Researcher: A lysine near the end of a helix stands out at this site on the nucleoside 2-deoxyribosyltransferase from Chloroflexota.

The target sequence is: MSKIIKAREPFEEGFSVFLSGSVAGHDWRAGLVKRLKDRDIIFLDPRSDDYSSLKMTADDPTFREQVEWEGNGLEQASLIAMYFNHDSAAPITLLEFGLFARSGRLIVRCPKEYKYKAHVDVLCSRFGIEQVGTLDELASSILTRYSKTGRK

The starting nanobody is: QVQLVESGGGLVQAGGSLRLSCAASGSIFRILYMGWYRQAPGKERELVAAIFNDGSTNYADSVKGRFTISRDNAKNTVYLQMNSLKPEDTAVYYCNFDVLRPSGGLLKLDEYWGKGTPVTVSS

Structure prediction before any mutation:
Amino acid sequence: MSKIIKAREPFEEGFSVFLSGSVAGHDWRAGLVKRLKDRDIIFLDPRSDDYSSLKMTADDPTFREQVEWEGNGLEQASLIAMYFNHDSAAPITLLEFGLFARSGRLIVRCPKEYKYKAHVDVLCSRFGIEQVGTLDELASSILTRYSKTGRK
Amino acid sequence: QVQLVESGGGLVQAGGSLRLSCAASGSIFRILYMGWYRQAPGKERELVAAIFNDGSTNYADSVKGRFTISRDNAKNTVYLQMNSLKPEDTAVYYCNFDVLRPSGGLLKLDEYWGKGTPVTVSS
């Protein structure tokens, strides 16, 4: 069975997928987890119930913990599922894309209507990053990679 | 399109050796996984050995110490050296690659299977 580790919770060993991307619109994270729920996959979900109440400053201890947790999760995850949506500029997602483009661990979903689609496409080609078109394809790609690690 | 071509199967006596090869051709950006599977009559297909893009390997317990997987990335080829063969190793051997390939300006991950090469180990 899959497990969800939310922002600022302790990490666990195992095959993990960091859920980077848009929080606007349809809950793609819930959809992805549902498709893969019968696998021993750890989903790292950076959302938190109190995010809107955080002071967005580097010296606020809780905000710093949030950003450090995100960074640590991206560094250690087996895969990074990166989901862009047409109705969000997603500047933090683009920052994470740039930081981890060379990692070999990104799988990107970027819709045709996304404002910066062309940049994402060119850089994905440059850095050898797989792109998928749908949530089903994202789940299938994760499953393929998960199944080859010898995990169930 | 990507095609996998296996070679090196055949008939061998118990205790003997065979070397299988599987080469990929076509539009290939990168191969993320190269694996050997086998299927004996009436049994399900099982993993024999795999090699990942980072060079790490995985072997079925039944072949550890007898079989060795290796690769030549310049030739997009995987090898399986099978030593100390037993009648229980008799099966059709299939190679399986996960290939990141160009498609419409993007990179897509696709899985490919060889047609299989029969191996018979006589007692």
């Amino acid at each position: 069975m899959s497990k969800i580790i939310k922002a600022r919770e302790p990490f666990e060993e195992g095959f993990s997928v960091f859920l980077s991307g848009s929080v606007a619109g349809h809950d793609w994270r819930a959809g992805l987890v549902k498709r893969l729920k019968d696998r021993d996959i750890i989903f790292l979900d950076p959302r938190s119930d109190d995010y809107s109440s955080l002071k967005m400053t580097a010296d606020d201890p809780t905000f710093r913990e949030q950003v450090e947790w995100e960074g640590n999760g991206l560094e250690q995850a087996s895969l990074i599922a990166m989901y862009f949506n047409h109705d969000s500029a997603a500047p933090i997602t683009l920052l994470e894309f740039g930081l981890f483009a060379r990692s070999g661990r990104l799988i990107v979903r970027c819709p045709k209507e996304y404002k910066y689609k062309a940049h994402v496409d060119v850089l994905c080609s440059r850095f050898g990053i797989e792109q998928v078109g749908t949530l089903d394809e994202l789940a299938s790609s994760i499953l393929t990679r998960y199944s080859k690690t010898g995990r169930k | 399109q990507v095609q996998l071509v296996e070679s090196g199967g055949g008939l061998v006596q118990a205790g003997g050796s065979l070397r299988l090869s599987c080469a990929a051709s076509g539009s290939i950006f990168r191969i993320l996984y190269m694996g050997w599977y086998r299927q004996a009559p009436g049994k399900e297909r099982e993993l024999v050995a795999a090699i990942f893009n980072d060079g790490s390997t995985n072997y079925a317990d039944s072949v550890k110490g007898r079989f060795t997987i290796s690769r030549d990335n310049a030739k997009n080829t995987v090898y399986l050296q099978m030593n100390s063969l037993k009648p229980e190793d008799t099966a059709v051997y299939y190679c399986n690659f996960d290939v990141l390939r160009p498609s419409g300006g993007l990179l897509k991950l696709d899985e490919y299977w060889g047609k299989g090469t029969p191996v018979t180990v006589s007692s």

How does the binder hold that lysine?

Modeller: Every structure and binding effect here is predicted, not measured. Numbering runs sequentially along each chain, without an antibody scheme; the residues discussed up to 111 are the binder's, and those from 117 onward are the target's.

The lysine is the target's K148. It forms salt bridges with the binder's D98 and E111, hydrogen-bonds to N96, and lies against Y33 and F52. Nearby, the binder's CDR3 follows a target loop, with L107 making a backbone-to-backbone hydrogen bond to Q131. Each round is compared with the baseline, the best design so far.

Researcher: Consider D110G, at a CDR3 position with no lasting target contact. Does it raise, lower or preserve predicted binding?

Modeller: Raises it, so D110G enters the baseline. Glycine has no lasting contact either, but neighbouring L109 now meets the target's T144. The benefit is probably indirect, perhaps through the shape of the loop.

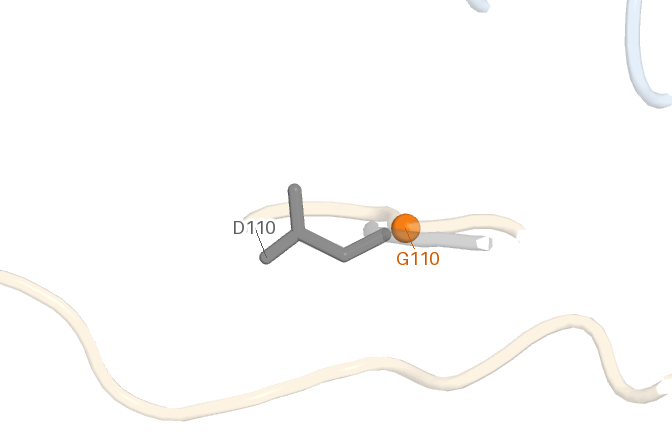
D110G, with the old side chain gray and the new orange; target residues are blue in close-ups, but none is near enough here. Each close-up shows one of several predicted models, with close polar atoms joined by dashes; only those that persist from model to model count as bonds in the text.

Researcher: In CDR2, N58 has no regular partner; in CDR3, L106 touches the target's D121 and Q131, and E111 pairs with K148. Predicted gain, loss or no change from N58Y, L106M and E111N?

Modeller: Loss. Y58 reaches the target's K152, M106 keeps only Q131, and N111 merely grazes K148. Giving up a salt bridge is a plausible cost, though any of the three could contribute.

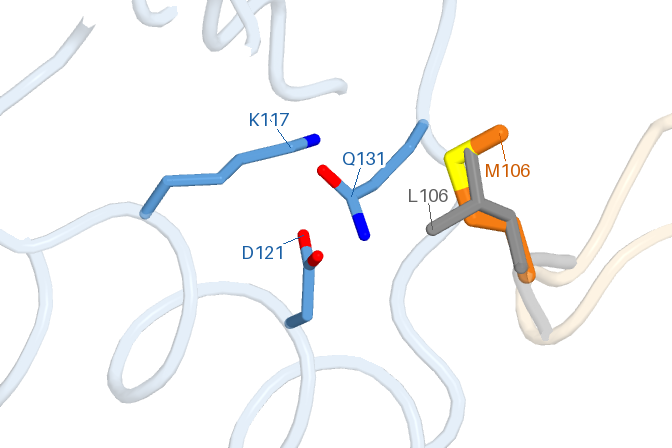
L106M beside the target's K117, D121 and Q131.

Researcher: Y33 in CDR1 meets the target's K148, while CDR3's L100 touches E130 and L107 lies along G128 and I129. How should the Y33F, L100W and L107Y variant rank against the baseline?

Modeller: Far below it in predicted binding, with no reliable placement on the target. Bulky aromatics may not fit where the leucines sit, but there are no trustworthy contacts to confirm that.

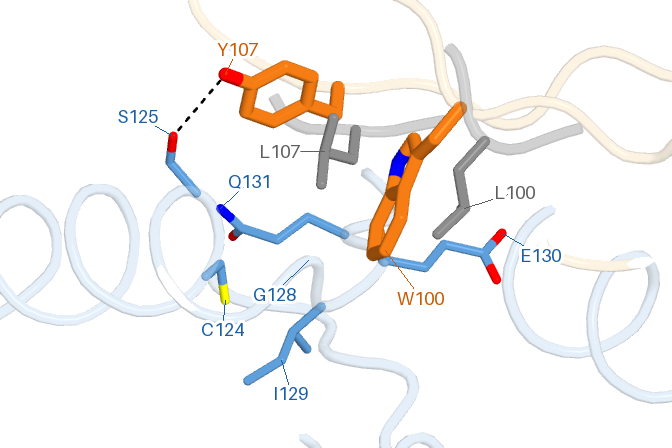
L107Y and L100W with the target's C124, S125 and G128 through Q131.

Researcher: Consider R30I, Y33I and N58Y. CDR1's R30 skims the target's F127 and G128, Y33 meets K148, and N58 is unengaged. Does this raise, lower or preserve predicted binding?

Modeller: Roughly preserves it, and the baseline stays. I30 touches G128, I33 meets R145 and K148, and Y58 covers T149 and G150. The framework's Y37 and L47 also close on K148. Added contacts evidently need not improve a prediction.

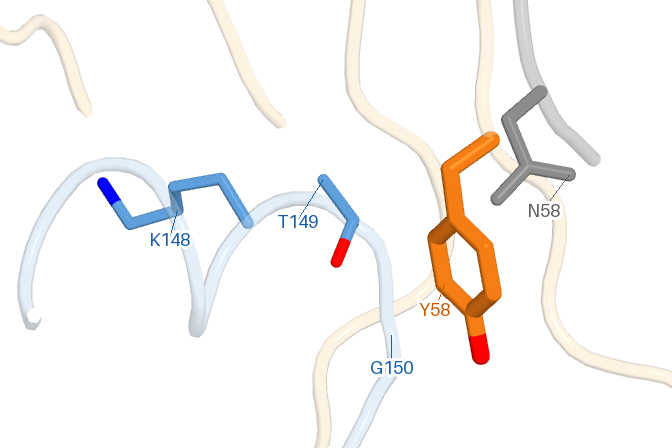
N58Y near the target's K148, T149 and G150.

Researcher: R30 and Y33 sit as before, and CDR3's G105 brushes the target's S125. Predicted gain, loss or no change from R30G, Y33F and G105S?

Modeller: Loss. G30 loses contact, F33 stays against K148, S105 only skims D121 and S125, and L109 leaves T144. Adding a glycine to one loop and removing one from another may change their preferred shapes.

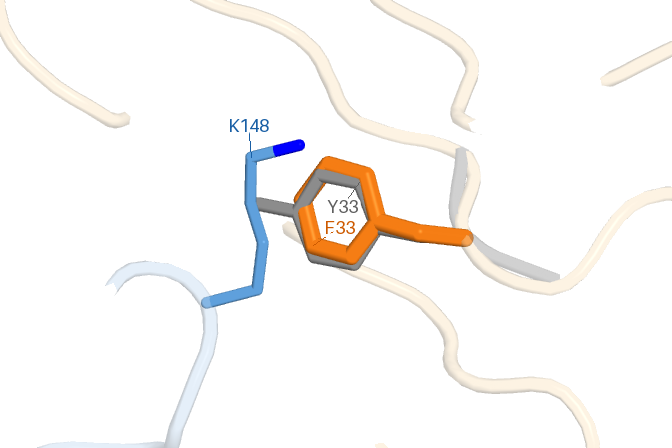
Y33F beside the target's K148.

Researcher: How should N58Y alone rank, given that this asparagine has no regular target partner?

Modeller: Below the baseline in predicted binding. Y58 only brushes R151 and K152 at the target's tail, while the binder's L47 meets R151. The ring seems to find little surface to settle against in this design.

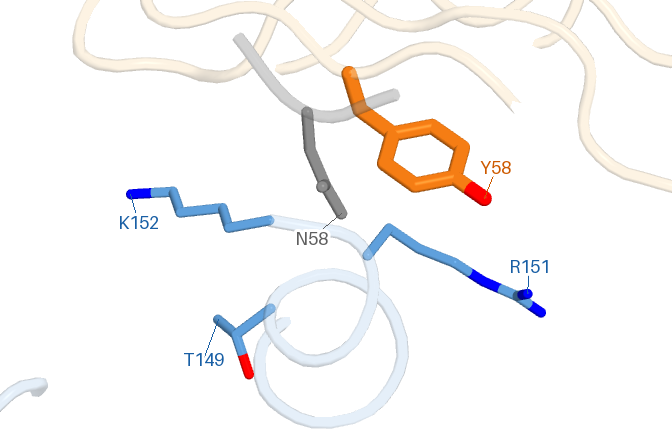
N58Y with the target's T149, R151 and K152.

Researcher: Consider D54N in CDR2, with V99I and G110Q in CDR3. None of the old residues holds a target contact. Does this raise, lower or preserve predicted binding?

Modeller: Lowers it sharply. The new residues hold none either, and L109 leaves the target's T144. The contacts hardly explain so large a drop; altered loop shape is one possibility.

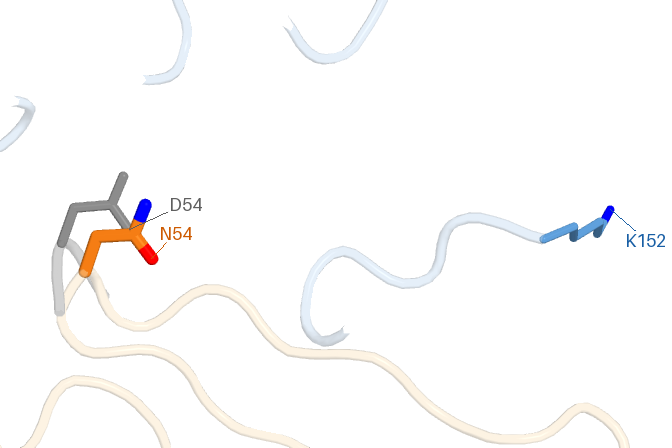
D54N with the target's K152.

Researcher: CDR1's F29 rests on the target's G128, D54 is unengaged, and L107 lies along G128 and I129. Predicted gain, loss or no change from F29D, D54N and L107I?

Modeller: A large loss. I107 keeps its backbone bond and adds S125 and E130, but D29 scarcely reaches G128. L106 leaves Q131, and the binder's K108 loses a salt bridge to E137. Glycine exposes flat backbone, which probably suits an aromatic ring better than a carboxylate, though F29D is not isolated here.

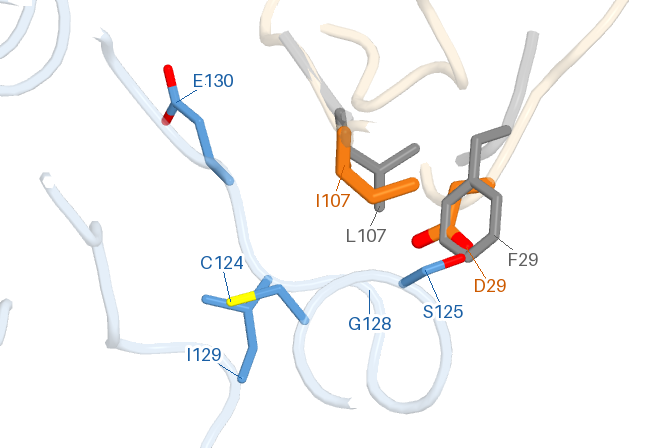
L107I and F29D with the target's C124, S125, G128, I129 and E130.

Researcher: Y33 meets the target's K148, L106 touches D121 and Q131, and G110 has no partner. How should the Y33I, L106M and G110Q variant rank?

Modeller: Above the baseline in predicted binding, so all three carry forward. I33 touches both R145 and K148, M106 keeps Q131, and Q110 remains unengaged. The binder's N58 now hydrogen-bonds to the backbone of K148 and touches T149, although L109 leaves T144. Compact isoleucine may fit against the hydrocarbon stems of arginine and lysine and let CDR2 approach, but the credit belongs to the set.

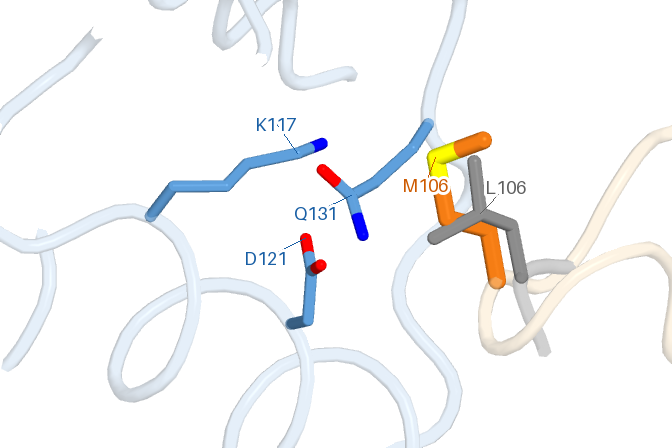
L106M near the target's K117, D121 and Q131.

Researcher: Consider N58Y on this baseline, where N58 bonds to the target's K148 backbone and touches T149. Does it raise, lower or preserve predicted binding?

Modeller: Lowers it. Y58 lies over T149 and G150 without that hydrogen bond. Here the ring's contact apparently fails to repay what the amide provides.

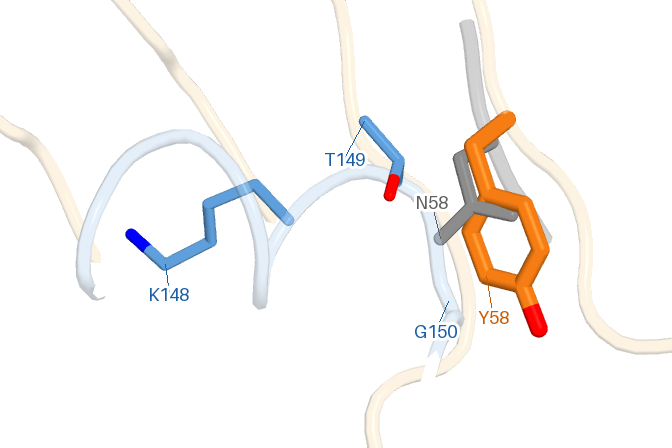
N58Y beside the target's K148, T149 and G150.

Researcher: CDR2's F52 covers the target's K148 and T149, M106 touches Q131, and CDR3's K108 pairs with E137. Predicted gain, loss or no change from F52D, M106V and K108N?

Modeller: A large loss. D52 keeps only T149, which I33 also reaches. V106 still touches Q131, and N108 trades the salt bridge for a hydrogen bond to the Q131 backbone. Losing both a charge pair and the aromatic cover over K148 is the likely cost.

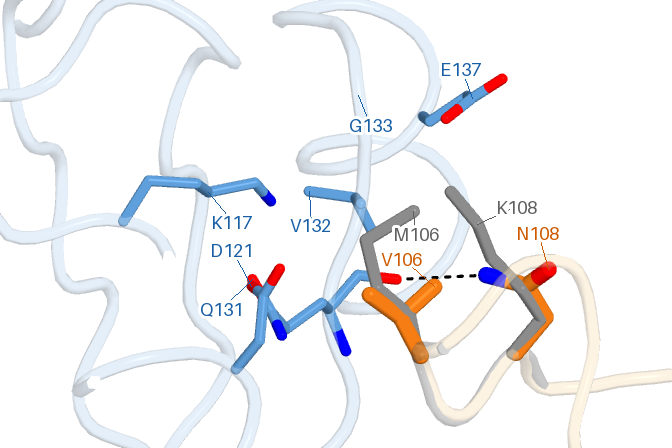
M106V and K108N with target residues including D121, Q131 and E137.

Researcher: I33 meets the target's R145 and K148, N58 bonds to the K148 backbone, and M106 touches Q131. How should the I33V, N58R and M106Q variant rank?

Modeller: Far below the baseline in predicted binding. V33 loses R145, R58 bonds to the T149 backbone instead, and Q106 keeps Q131. L109 gains T144 and R145, but K108 parts from E137. The binder may be shifting away from useful contacts, with no single substitution clearly responsible.

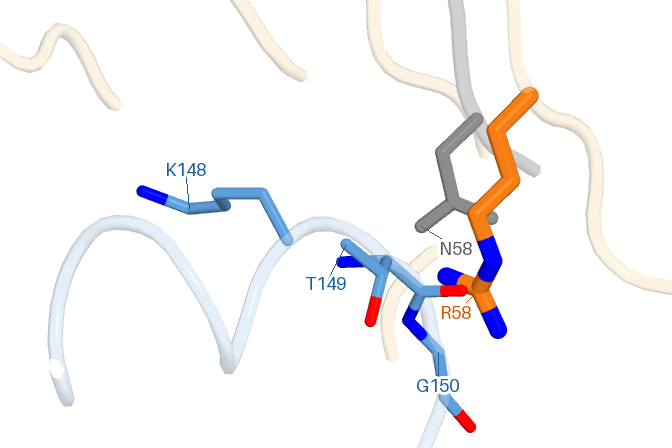
N58R beside the target's K148, T149 and G150.

Researcher: Consider D54N, N58Y and E111N. D54 is unengaged, N58 holds the target's K148 backbone and T149, and E111 now only grazes K148. Does this raise, lower or preserve predicted binding?

Modeller: Raises it, and all three join the baseline. N54 stays unengaged, Y58 covers T149 and G150, and N111 still grazes K148. Since N58Y alone is unfavourable, the gain seems to need one or both companions. The contacts do not show why. Shedding acidic groups that lack a firm target partner may help, and E111 has no salt bridge to surrender this time.

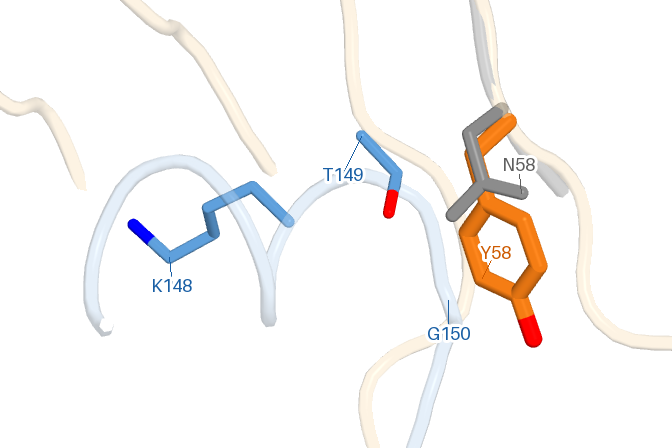
N58Y with the target's K148, T149 and G150.

Researcher: D98 in CDR3 forms a salt bridge with the target's K148. Predicted gain, loss or no change from D98W?

Modeller: A large loss. W98 touches T144, and K148 loses both the salt bridge and its hydrogen bond with N96. New contacts, including a hydrogen bond from Y37 to K148, do not compensate. An enclosed lysine probably needs a negative partner to offset its removal from water.

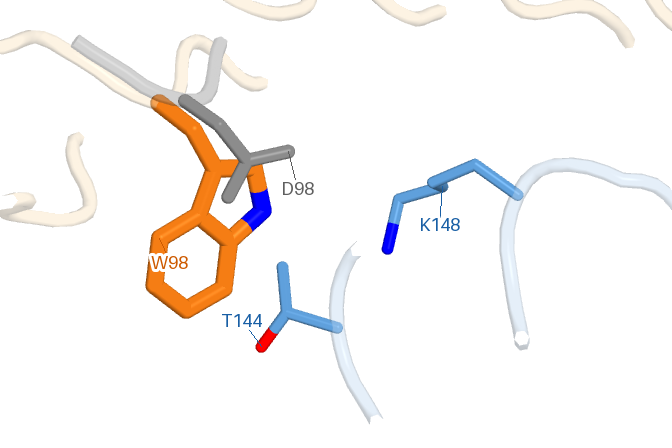
D98W beside the target's T144 and K148.

Researcher: F29 rests on the target's G128, CDR2's A50 skims K148, and K108 pairs with E137. How should the F29S, A50Q and K108Y variant rank?

Modeller: Far below the baseline in predicted binding. No dependable bound arrangement emerges, so the new contacts are unknown. The lost ring, the lost charge or crowding near K148 could each matter.

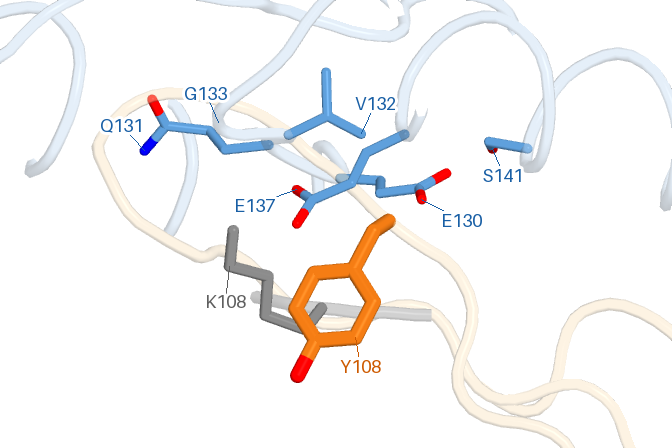
K108Y, laid onto the earlier design's pose, with the target's E130 through G133, E137 and S141.

Researcher: Consider F52I, D98G and L107W. F52 covers the target's K148 and T149, D98 pairs with K148, and L107 meets G128 and bonds to Q131. Does this raise, lower or preserve predicted binding?

Modeller: Lowers it greatly, leaving the binder's position uncertain. That fits a need for aspartate at 98, although the other substitutions may also hurt.

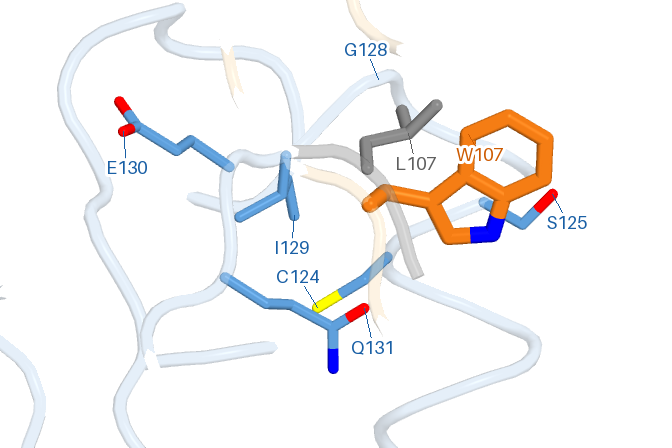
L107W with the target's C124, S125 and G128 through Q131.

Researcher: L107 again starts against the target's G128, bonded to Q131. Predicted gain, loss or no change from L107Q alone?

Modeller: Loss. Q107 keeps the backbone pairing and adds another hydrogen bond to Q131, but moves from G128 to S125, while the binder's R30 and L100 meet G128. Leucine's nonpolar shape probably suits this spot better than a polar amide does.

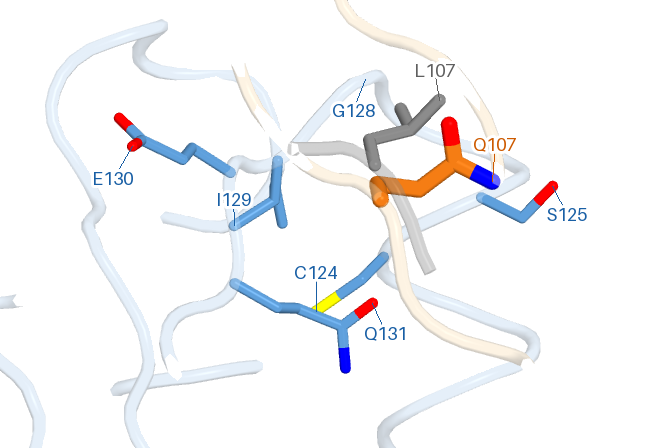
L107Q near the target's C124, S125 and G128 through Q131.

Researcher: L32 in CDR1 only brushes the target's R145. How should the L32V variant rank?

Modeller: Far below the baseline in predicted binding, with no credible placement. So faint a contact does not explain that. Leucine may support the shape of CDR1 in a way that shorter, beta-branched valine cannot.

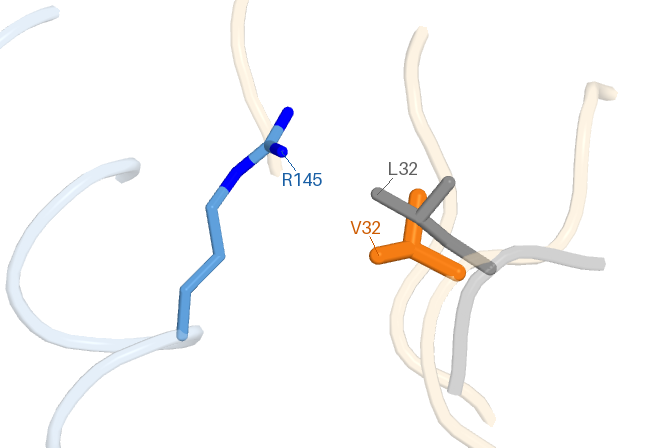
L32V, laid onto the earlier design's pose, with the target's R145.

Researcher: Which design comes out best overall?

Modeller: The one carrying Y33I, D54N, N58Y, L106M, D110Q and E111N, with position 110 having passed through glycine. It is predicted to bind far better than the start, and its interface is modelled with confidence.

Its sequence is: QVQLVESGGGLVQAGGSLRLSCAASGSIFRILIMGWYRQAPGKERELVAAIFNNGSTYYADSVKGRFTISRDNAKNTVYLQMNSLKPEDTAVYYCNFDVLRPSGGMLKLQNYWGKGTPVTVSS

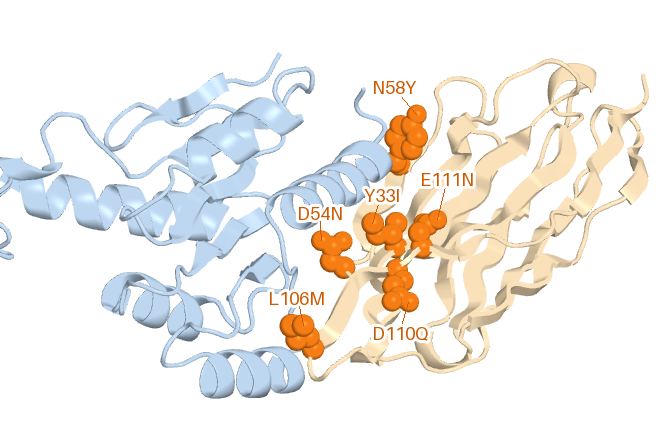
The final complex, with the target pale blue, the binder pale orange and the side chains that differ from the start as orange spheres.

Researcher: What does this target want from a binder?

Modeller: The predictions favor a pocket around the target's K148. The binder's D98 supplies the negative charge and N96 a hydrogen bond, while I33, Y37, L47 and F52 provide nonpolar and aromatic walls.

Along the target loop, they favor leucine at binder position 107, lying on G128 and pairing its backbone with Q131. The best design also sets aromatic F29 on G128, nonpolar L100 and L109 against E130, M106 against Q131, and positive K108 opposite E137, though none of these is tested alone. Y58 over the target's T149 and G150 is favored only alongside neutral N54 and N111.

They argue against removing the charge of D98, shortening L32 to valine, or putting glutamine at 107. From combined substitutions, and so less certainly, they also discourage acids at 29 and 52, large aromatics at 100 and 107, and giving up the lysine at 108.